Researcher: How does an antibody grip a surface where exposed aromatic rings sit among acidic and other polar groups? That is the problem at this site on a bacterial single-stranded DNA-binding protein.

The target is: MPMRTKESLWGFFASDPQLSFNEDGEARMFAWIGQEQFERNPDGSFTQGETKFYPFKMFRRSAEHAYEKFARGDNFVASGHVQKFSYTKNGETVSGEEFIATHIGPDAARTSYAVDRGRSRSQQVESAPIEAPDPTLPQQPSPRPMTL

The starting Fv is: VH: QVQLQQSDAELVKPGASVKISCKASGYTFTTYTMHWVKQKPEQGLEWIGYIKLGSGNTKYNEKFKGKATLTADKSSSTAYMQLNSLTSEDSAVYFCKMRPPGYWGQGTTLTVSS VL: DIVMTQSQKFMSTSLGNRVSVTCKASQNIFNLLAWFQQKPGQSPKTLIYSATNRFSGVPDRFTGSGSGTDFTLTINNVQSEDLAEYFCQQNFQSPYTFGGGTKLEIK

Backbone model:
């Protein structure tokens, strides 16, 4: 079975999260998020552009958790997908993007936080099949850091 | 239907402390944020702070840090605001407000009188 | 702190008229603005959230509009029970500040 992947998004909460519930009692979280824009120069340095802002949404349990744990200014990394939209207003096409996330966490490089450790996943790892691949010498070039 | 019931009016002496309660009922969702708001005649409304019921996390208006302490009892769906070192400037009506969705309590009148 | 300005403190109108209450934010707050109604001797009641969405049980003669810094609460077909004070509040960032209020009188 291939690895499960989704699109990733990182940025900061530009507004506090807003929580609502539909008629079926399912949670929806909405926030504005921001992304600083950077342009890579030929010498490898970066020039900062104008910050862009986007709608950000989560649903059900993940929405409730994000609402409880995040506030304006918090740096995050999320997994989900970009949803594009467009409509006509006064004869002009208006378009934009929003992100629909299913997973979110603090951006560890930009966040000071503590984890309250409950039951760990160590029991699952201890029972994992022994025949799993064991890469003995992973060789990867060190990437140049990007400022985010 | 969601209802927020606040504790009764209080008459207290300067320097004392008071603890105002706000009990939520009819709420069927797993979490909410309880906000507290001060209203004085002719001075309008001031946001004091909030407490998130699920996590217990609080946020305060800097003006009320040291004056107000917000707590909650998750099992009874009751939020509390303690006001310390009371002066006549603390005489006001205090409201709780639940989000989501956006219901207000009936208000608790605090009178600080020497 | 974000300053919320309601430039008209008092407004007077007649039954059936349309009135508009304005609210201006000192910075962009996107659509993160709420409107409240407070009748004399009562607690506030939420009318509008997220600038345009009516709260449960609010008559559709109340409409909210605007984004960014300029917001309007419009009351169509004003009824006698609309005698109240109206304020806005931003929930974009703490402290979540209120406008100074607009008292609506019905002639």
């Amino acid at each position: 079975m291939p690895m499960r992947t989704k699109e990733s998004l990182w940025g900061f909460f530009a507004s506090d999260p807003q929580l609502s519930f539909n008629e079926d009692g399912e949670a929806r979280m909405f926030a504005w998020i921001g992304q600083e824009q950077f342009e890579r120069n030929p010498d490898g340095s970066f020039t900062q552009g104008e910050t862009k802002f986007y709608p950000f949404k989560m649903f059900r349990r993940s929405a409730e958790h994000a609402y409880e744990k995040f506030a304006r200014g918090d740096n995050f990394v999320a997994s989900g997908h970009v949803q594009k939209f467009s409509y006509t207003k006064n004869g002009e096409t208006v378009s934009g993007e929003e992100f629909i996330a299913t997973h979110i966490g603090p951006d560890a490089a930009r966040t000071s936080y503590a984890v309250d450790r409950g039951r760990s996943r160590s029991q699952q790892v201890e029972s994992a099949p022994i025949e799993a691949p064991d890469p003995t010498l992973p060789q990867q070039p060190s990437p140049r850091p990007m400022t985010l | 239907q969601v209802q927020l019931q606040q504790s009764d009016a209080e008459l207290v002496k300067p320097g004392a402390s008071v603890k105002i309660s706000c009990k939520a009922s009819g709420y069927t969702f797993t979490t909410y944020t309880m906000h507290w708001v001060k209203q004085k005649p002719e001075q309008g409304l001031e946001w004091i702070g909030y407490i998130k019921l699920g996590s217990g996390n609080t946020k305060y208006n800097e003006k009320f840090k040291g004056k107000a302490t917000l707590t909650a009892d998750k099992s009874s769906s009751t939020a509390y605001m303690q006001l310390n070192s009371l002066t006549s400037e603390d005489s006001a009506v205090y409201f709780c407000k639940m989000r989501p969705p956006g219901y207000w309590g009936q208000g608790t009148t605090l009178t600080v009188s020497s | 702190d974000i300053v919320m300005t309601q430039s008209q403190k008092f407004m007077s109108t007649s039954l059936g008229n349309r009135v508009s209450v304005t609210c201006k934010a000192s910075q962009n707050i996107f659509n993160l603005l709420a409107w409240f109604q407070q009748k004399p001797g009562q607690s506030p009641k939420t009318l509008i959230y997220s600038a345009t969405n009516r709260f449960s049980g609010v008559p559709d003669r109340f409409t909210g509009s605007g984004s960014g810094t300029d917001f309007t609460l419009t009351i169509n077909n004003v009824q006698s029970e609309d005698l109240a004070e109206y304020f806005c509040q931003q929930n974009f960032q703490s402290p979540y500040t209120f406008g100074g209020g607009t008292k609506l009188e019905i002639k």

Modeller: Every structure and binding effect here is computed, and none is measured. HC and LC mean the binder's heavy and light chains, each numbered sequentially.

Researcher: Rate P to D at HC position 100, in CDR-H3, as a change to binding.

Modeller: Neutral, by prediction. Proline rests against target L19 and F21, while aspartate reaches only L19. The loss has little apparent cost here, and the starting design stays.

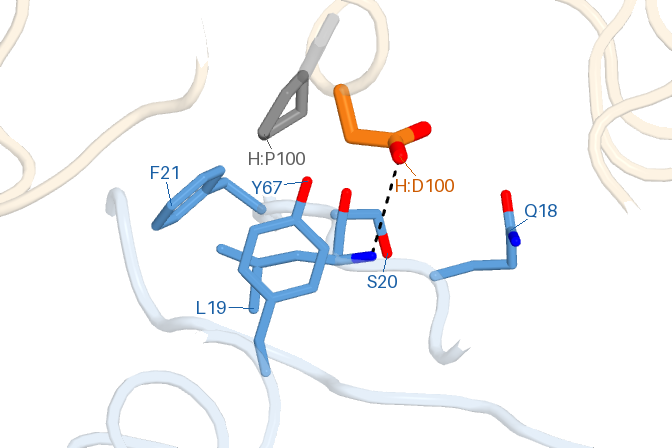
P to D at HC position 100 beside target L19 and F21, with the old side chain gray, the new one orange and the target blue. Here and below, any dashes link polar atoms that lie close in one sampled model; the text follows the consensus of the predictions, so the two can differ.

Researcher: Does F to L at HC position 29, in CDR-H1, bind less well than the best design so far?

Modeller: No, it is predicted to bind about as well. Phenylalanine lies against target F21 and G25. The smaller leucine keeps only F21, and HC T31 gains a hydrogen bond to target E64. We keep phenylalanine for now.

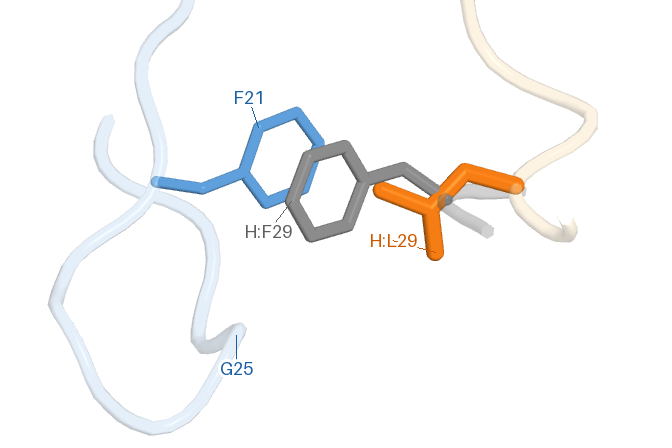
F to L at HC position 29, with target F21 and G25.

Researcher: Does F to K at HC position 29 leave affinity intact?

Modeller: Predicted affinity actually increases. Lysine still lies against target F21 and adds a hydrogen bond to the G25 backbone, so its long stem and polar tip may both be useful. HC T31 also settles against target L19 and Y67 and bonds to E64, though that bond came with leucine too. This mutant becomes the best design so far.

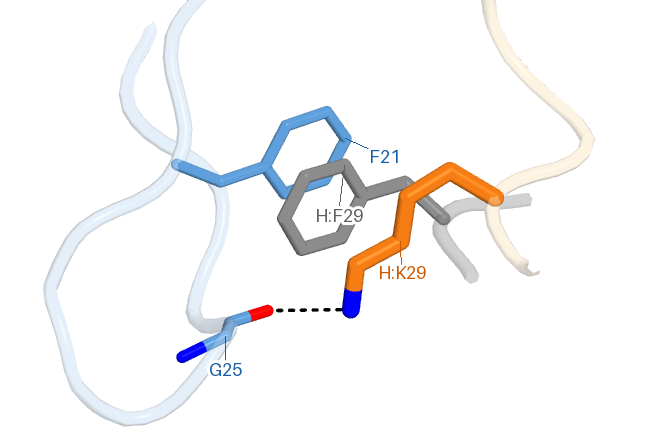
F to K at HC position 29, with target F21 and G25.

Researcher: How would you describe the impact of S to N at HC position 55, in CDR-H2?

Modeller: Negligible, in the model. Serine hydrogen-bonds to target E68 through its backbone and its hydroxyl, whereas asparagine bonds to the E68 backbone. One polar arrangement seems to substitute for the other, and serine stays.

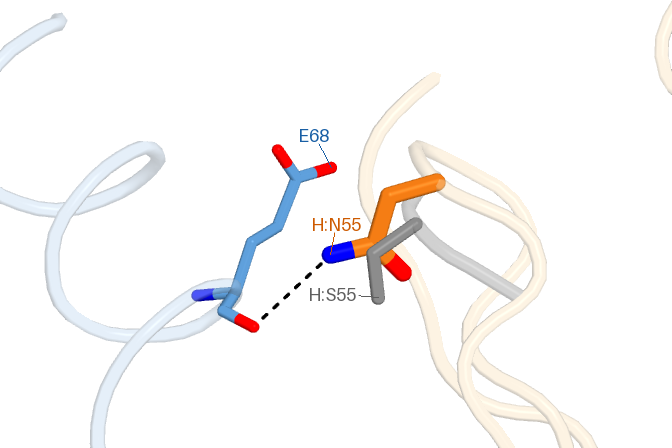
S to N at HC position 55, with target E68.

Researcher: Rate R to D at HC position 99, in CDR-H3.

Modeller: Beneficial, by prediction. Arginine hydrogen-bonds to target Q18 and, through its backbone, to Y67, while aspartate only grazes Y67. These contacts do not explain the gain. Removing a bulky side chain or reversing its charge might matter. D99 joins K29 in the best design so far.

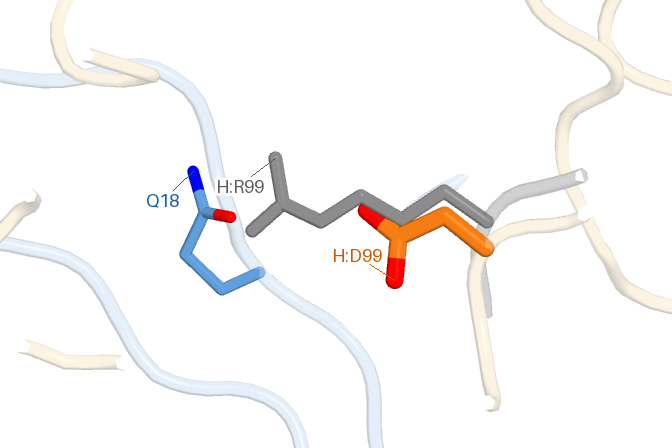
R to D at HC position 99, with target Q18.

Researcher: On that background, does P to D at HC position 100 bind less well?

Modeller: Yes, it is predicted to bind less well. Aspartate again keeps target L19 and loses F21, and now LC L32 also leaves target Q18. The same mutation was tolerated earlier, so context matters, perhaps because it now puts two negative charges side by side. Proline stays.

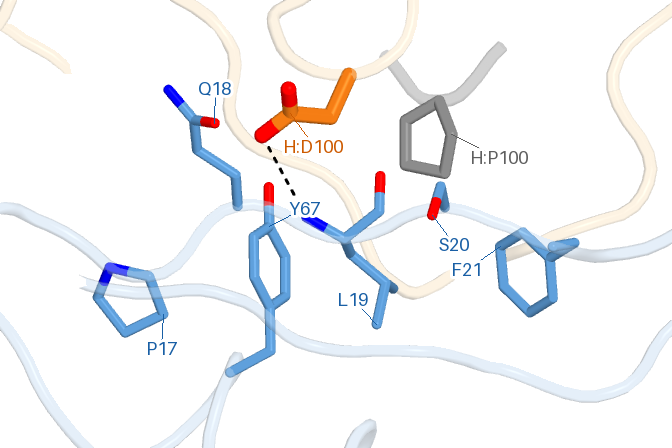
P to D at HC position 100, with target Q18, L19, F21 and Y67.

Researcher: Does P to R at HC position 100 leave affinity intact?

Modeller: No, predicted affinity drops. Arginine lies against target S20 in place of L19 and F21. HC T31 loses target L19 as well, and LC L32 loses Q18. Since either charge fares worse, the nonpolar contact or rigidity of proline may be what counts, and we keep it.

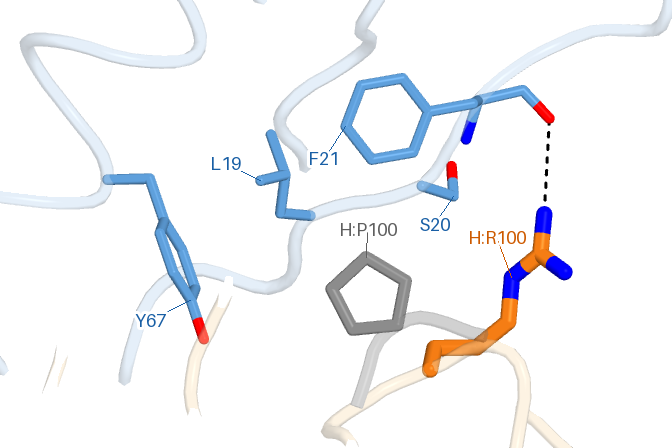
P to R at HC position 100, with target L19, S20 and F21.

Researcher: What is the impact of K to S at HC position 29?

Modeller: Negative, in the model. Serine only brushes target F21 and E64, giving up lysine's close fit against F21 and G25 and its bond to the G25 backbone. Serine is polar too, but probably lacks the reach. Lysine stays.

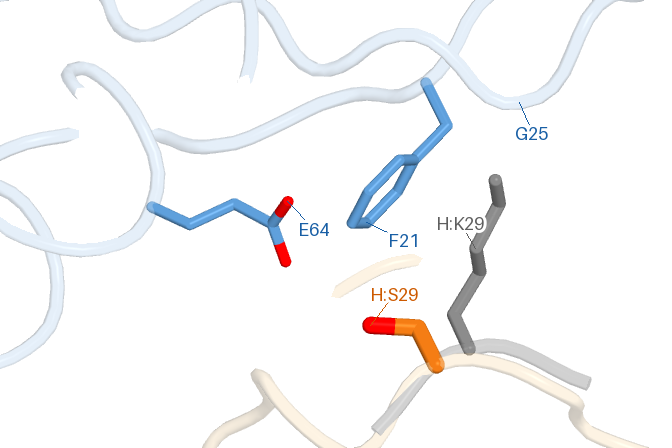
K to S at HC position 29, with target F21, G25 and E64.

Researcher: Rate K to R at HC position 59, in CDR-H2.

Modeller: Neutral, by prediction. Lysine skims target A71, and arginine skims both A71 and D16. The charge is unchanged and neither engages firmly, so this looks like the rim of the interface. The mutation is not kept.

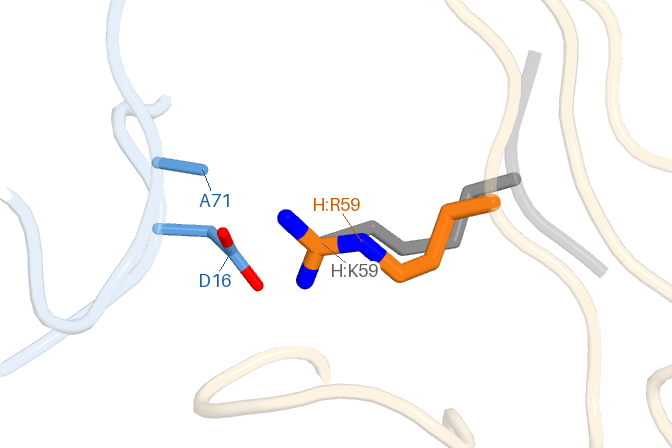
K to R at HC position 59, with target D16 and A71.

Researcher: Does F to S at LC position 92, in CDR-L3, bind less well than the best design so far?

Modeller: No, it is predicted to bind better. Phenylalanine leans on target A14, S15 and R72. Serine gives these up but preserves the backbone-to-backbone hydrogen bond with target D16, and LC F30 now meets A14. The large ring may have been crowding this mostly polar loop. S92 is carried forward.

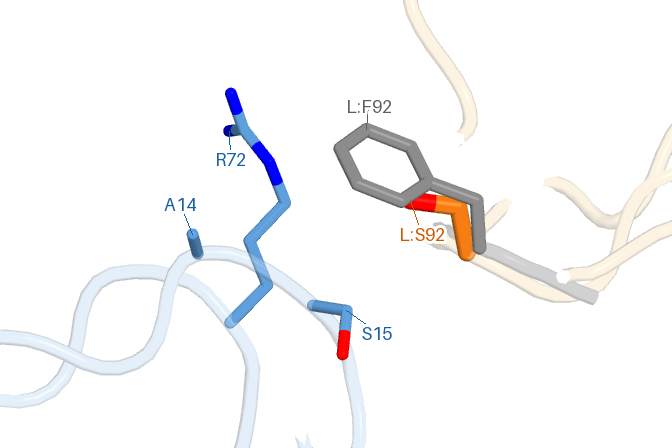
F to S at LC position 92, with target A14, S15 and R72.

Researcher: Does G to N at HC position 54, in CDR-H2, leave affinity intact?

Modeller: Yes, predicted affinity is essentially intact. The glycine backbone hydrogen-bonds to target E68, which asparagine only grazes, and HC S55 no longer nestles against E68. Other CDR-H2 contacts may be enough to hold that glutamate. Glycine stays.

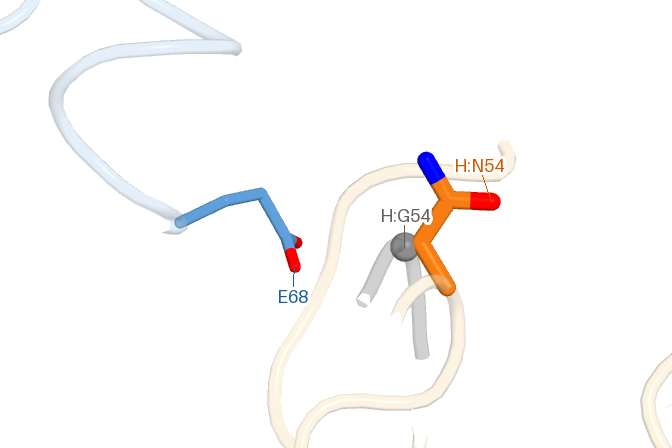
G to N at HC position 54, with target E68.

Researcher: What is the impact of L to Y at HC position 53, in the same loop?

Modeller: Negligible, in the model. Leucine has only a glancing contact with target E68, and tyrosine finds no lasting partner. HC S55 again loosens against E68. The larger ring seems to have nothing to rest on, so leucine remains.

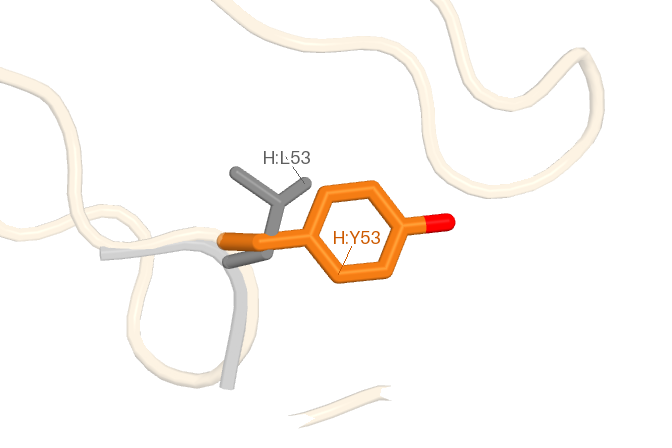
L to Y at HC position 53, with no target residue close enough to be drawn.

Researcher: Rate P to M at HC position 100.

Modeller: Harmful, by prediction. Like arginine, methionine trades target L19 and F21 for S20. HC T31 comes away from target L19, Y67 and E68, and a new backbone hydrogen bond from LC S94 to target D16 does not make up for the losses. Being nonpolar appears insufficient, which points to proline's compact, rigid shape. Proline stays.

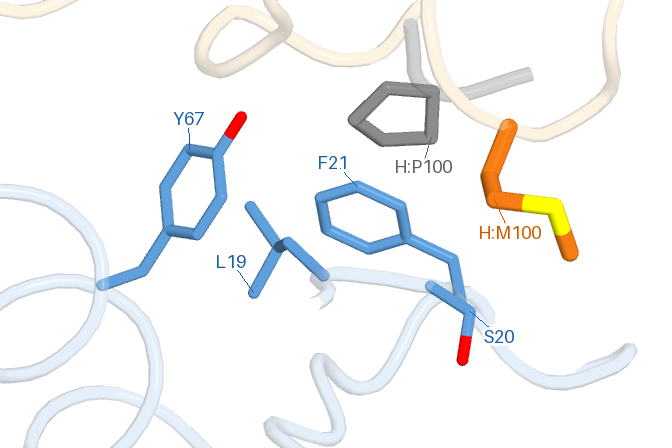
P to M at HC position 100, with target L19, S20 and F21.

Researcher: Does Y to N at LC position 96, in CDR-L3, bind less well?

Modeller: No, it is predicted to bind about as well. Tyrosine lies against target D16 and hydrogen-bonds to it, while the shorter asparagine hardly reaches it. LC N91 also loses a hydrogen bond to target Q18. The contacts do not explain why this costs so little. Tyrosine stays.

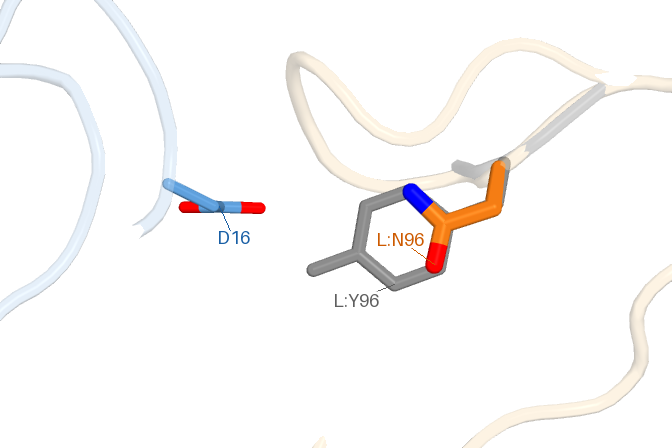
Y to N at LC position 96, with target D16.

Researcher: Which design comes out best overall?

Modeller: The one with F to K at HC position 29, R to D at HC position 99 and F to S at LC position 92. It is predicted to bind far better than the start, with a confidently modelled interface.

Its sequence is: VH: QVQLQQSDAELVKPGASVKISCKASGYTKTTYTMHWVKQKPEQGLEWIGYIKLGSGNTKYNEKFKGKATLTADKSSSTAYMQLNSLTSEDSAVYFCKMDPPGYWGQGTTLTVSS VL: DIVMTQSQKFMSTSLGNRVSVTCKASQNIFNLLAWFQQKPGQSPKTLIYSATNRFSGVPDRFTGSGSGTDFTLTINNVQSEDLAEYFCQQNSQSPYTFGGGTKLEIK

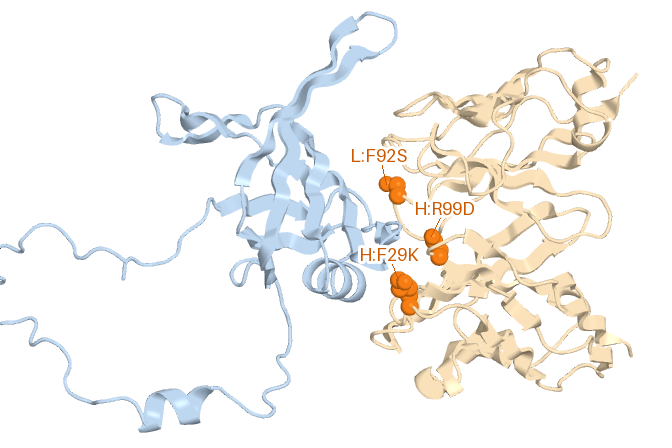
The whole final complex, with the target pale blue, the binder pale orange and the side chains that differ from the start as orange spheres.

Researcher: What does this target want from a binder?

Modeller: Around target L19, F21 and G25, the predictions favor a long side chain with a polar tip at HC 29 and proline at HC 100. They prefer aspartate to arginine at HC 99, and serine to phenylalanine at LC 92, where the backbone pairs with target D16.

Elsewhere, HC T31, T33, K52 and S55 offer hydrogen bonds to the target helix bearing E64, Y67 and E68. LC F30 and L32 supply nonpolar surface for target W32, while LC N31, N91 and Q93 bond to target W32, Q18 and R72 respectively. Of these binder residues, only S55 is varied here, so the importance of the rest is inferred from contacts.

The substitutions at HC 53, 54, 55 and 59 and LC 96 bring no predicted gain. The predictions argue against shortening HC 29 to serine and, with K29 and D99 in place, against replacing HC P100 with a charged or long, flexible side chain.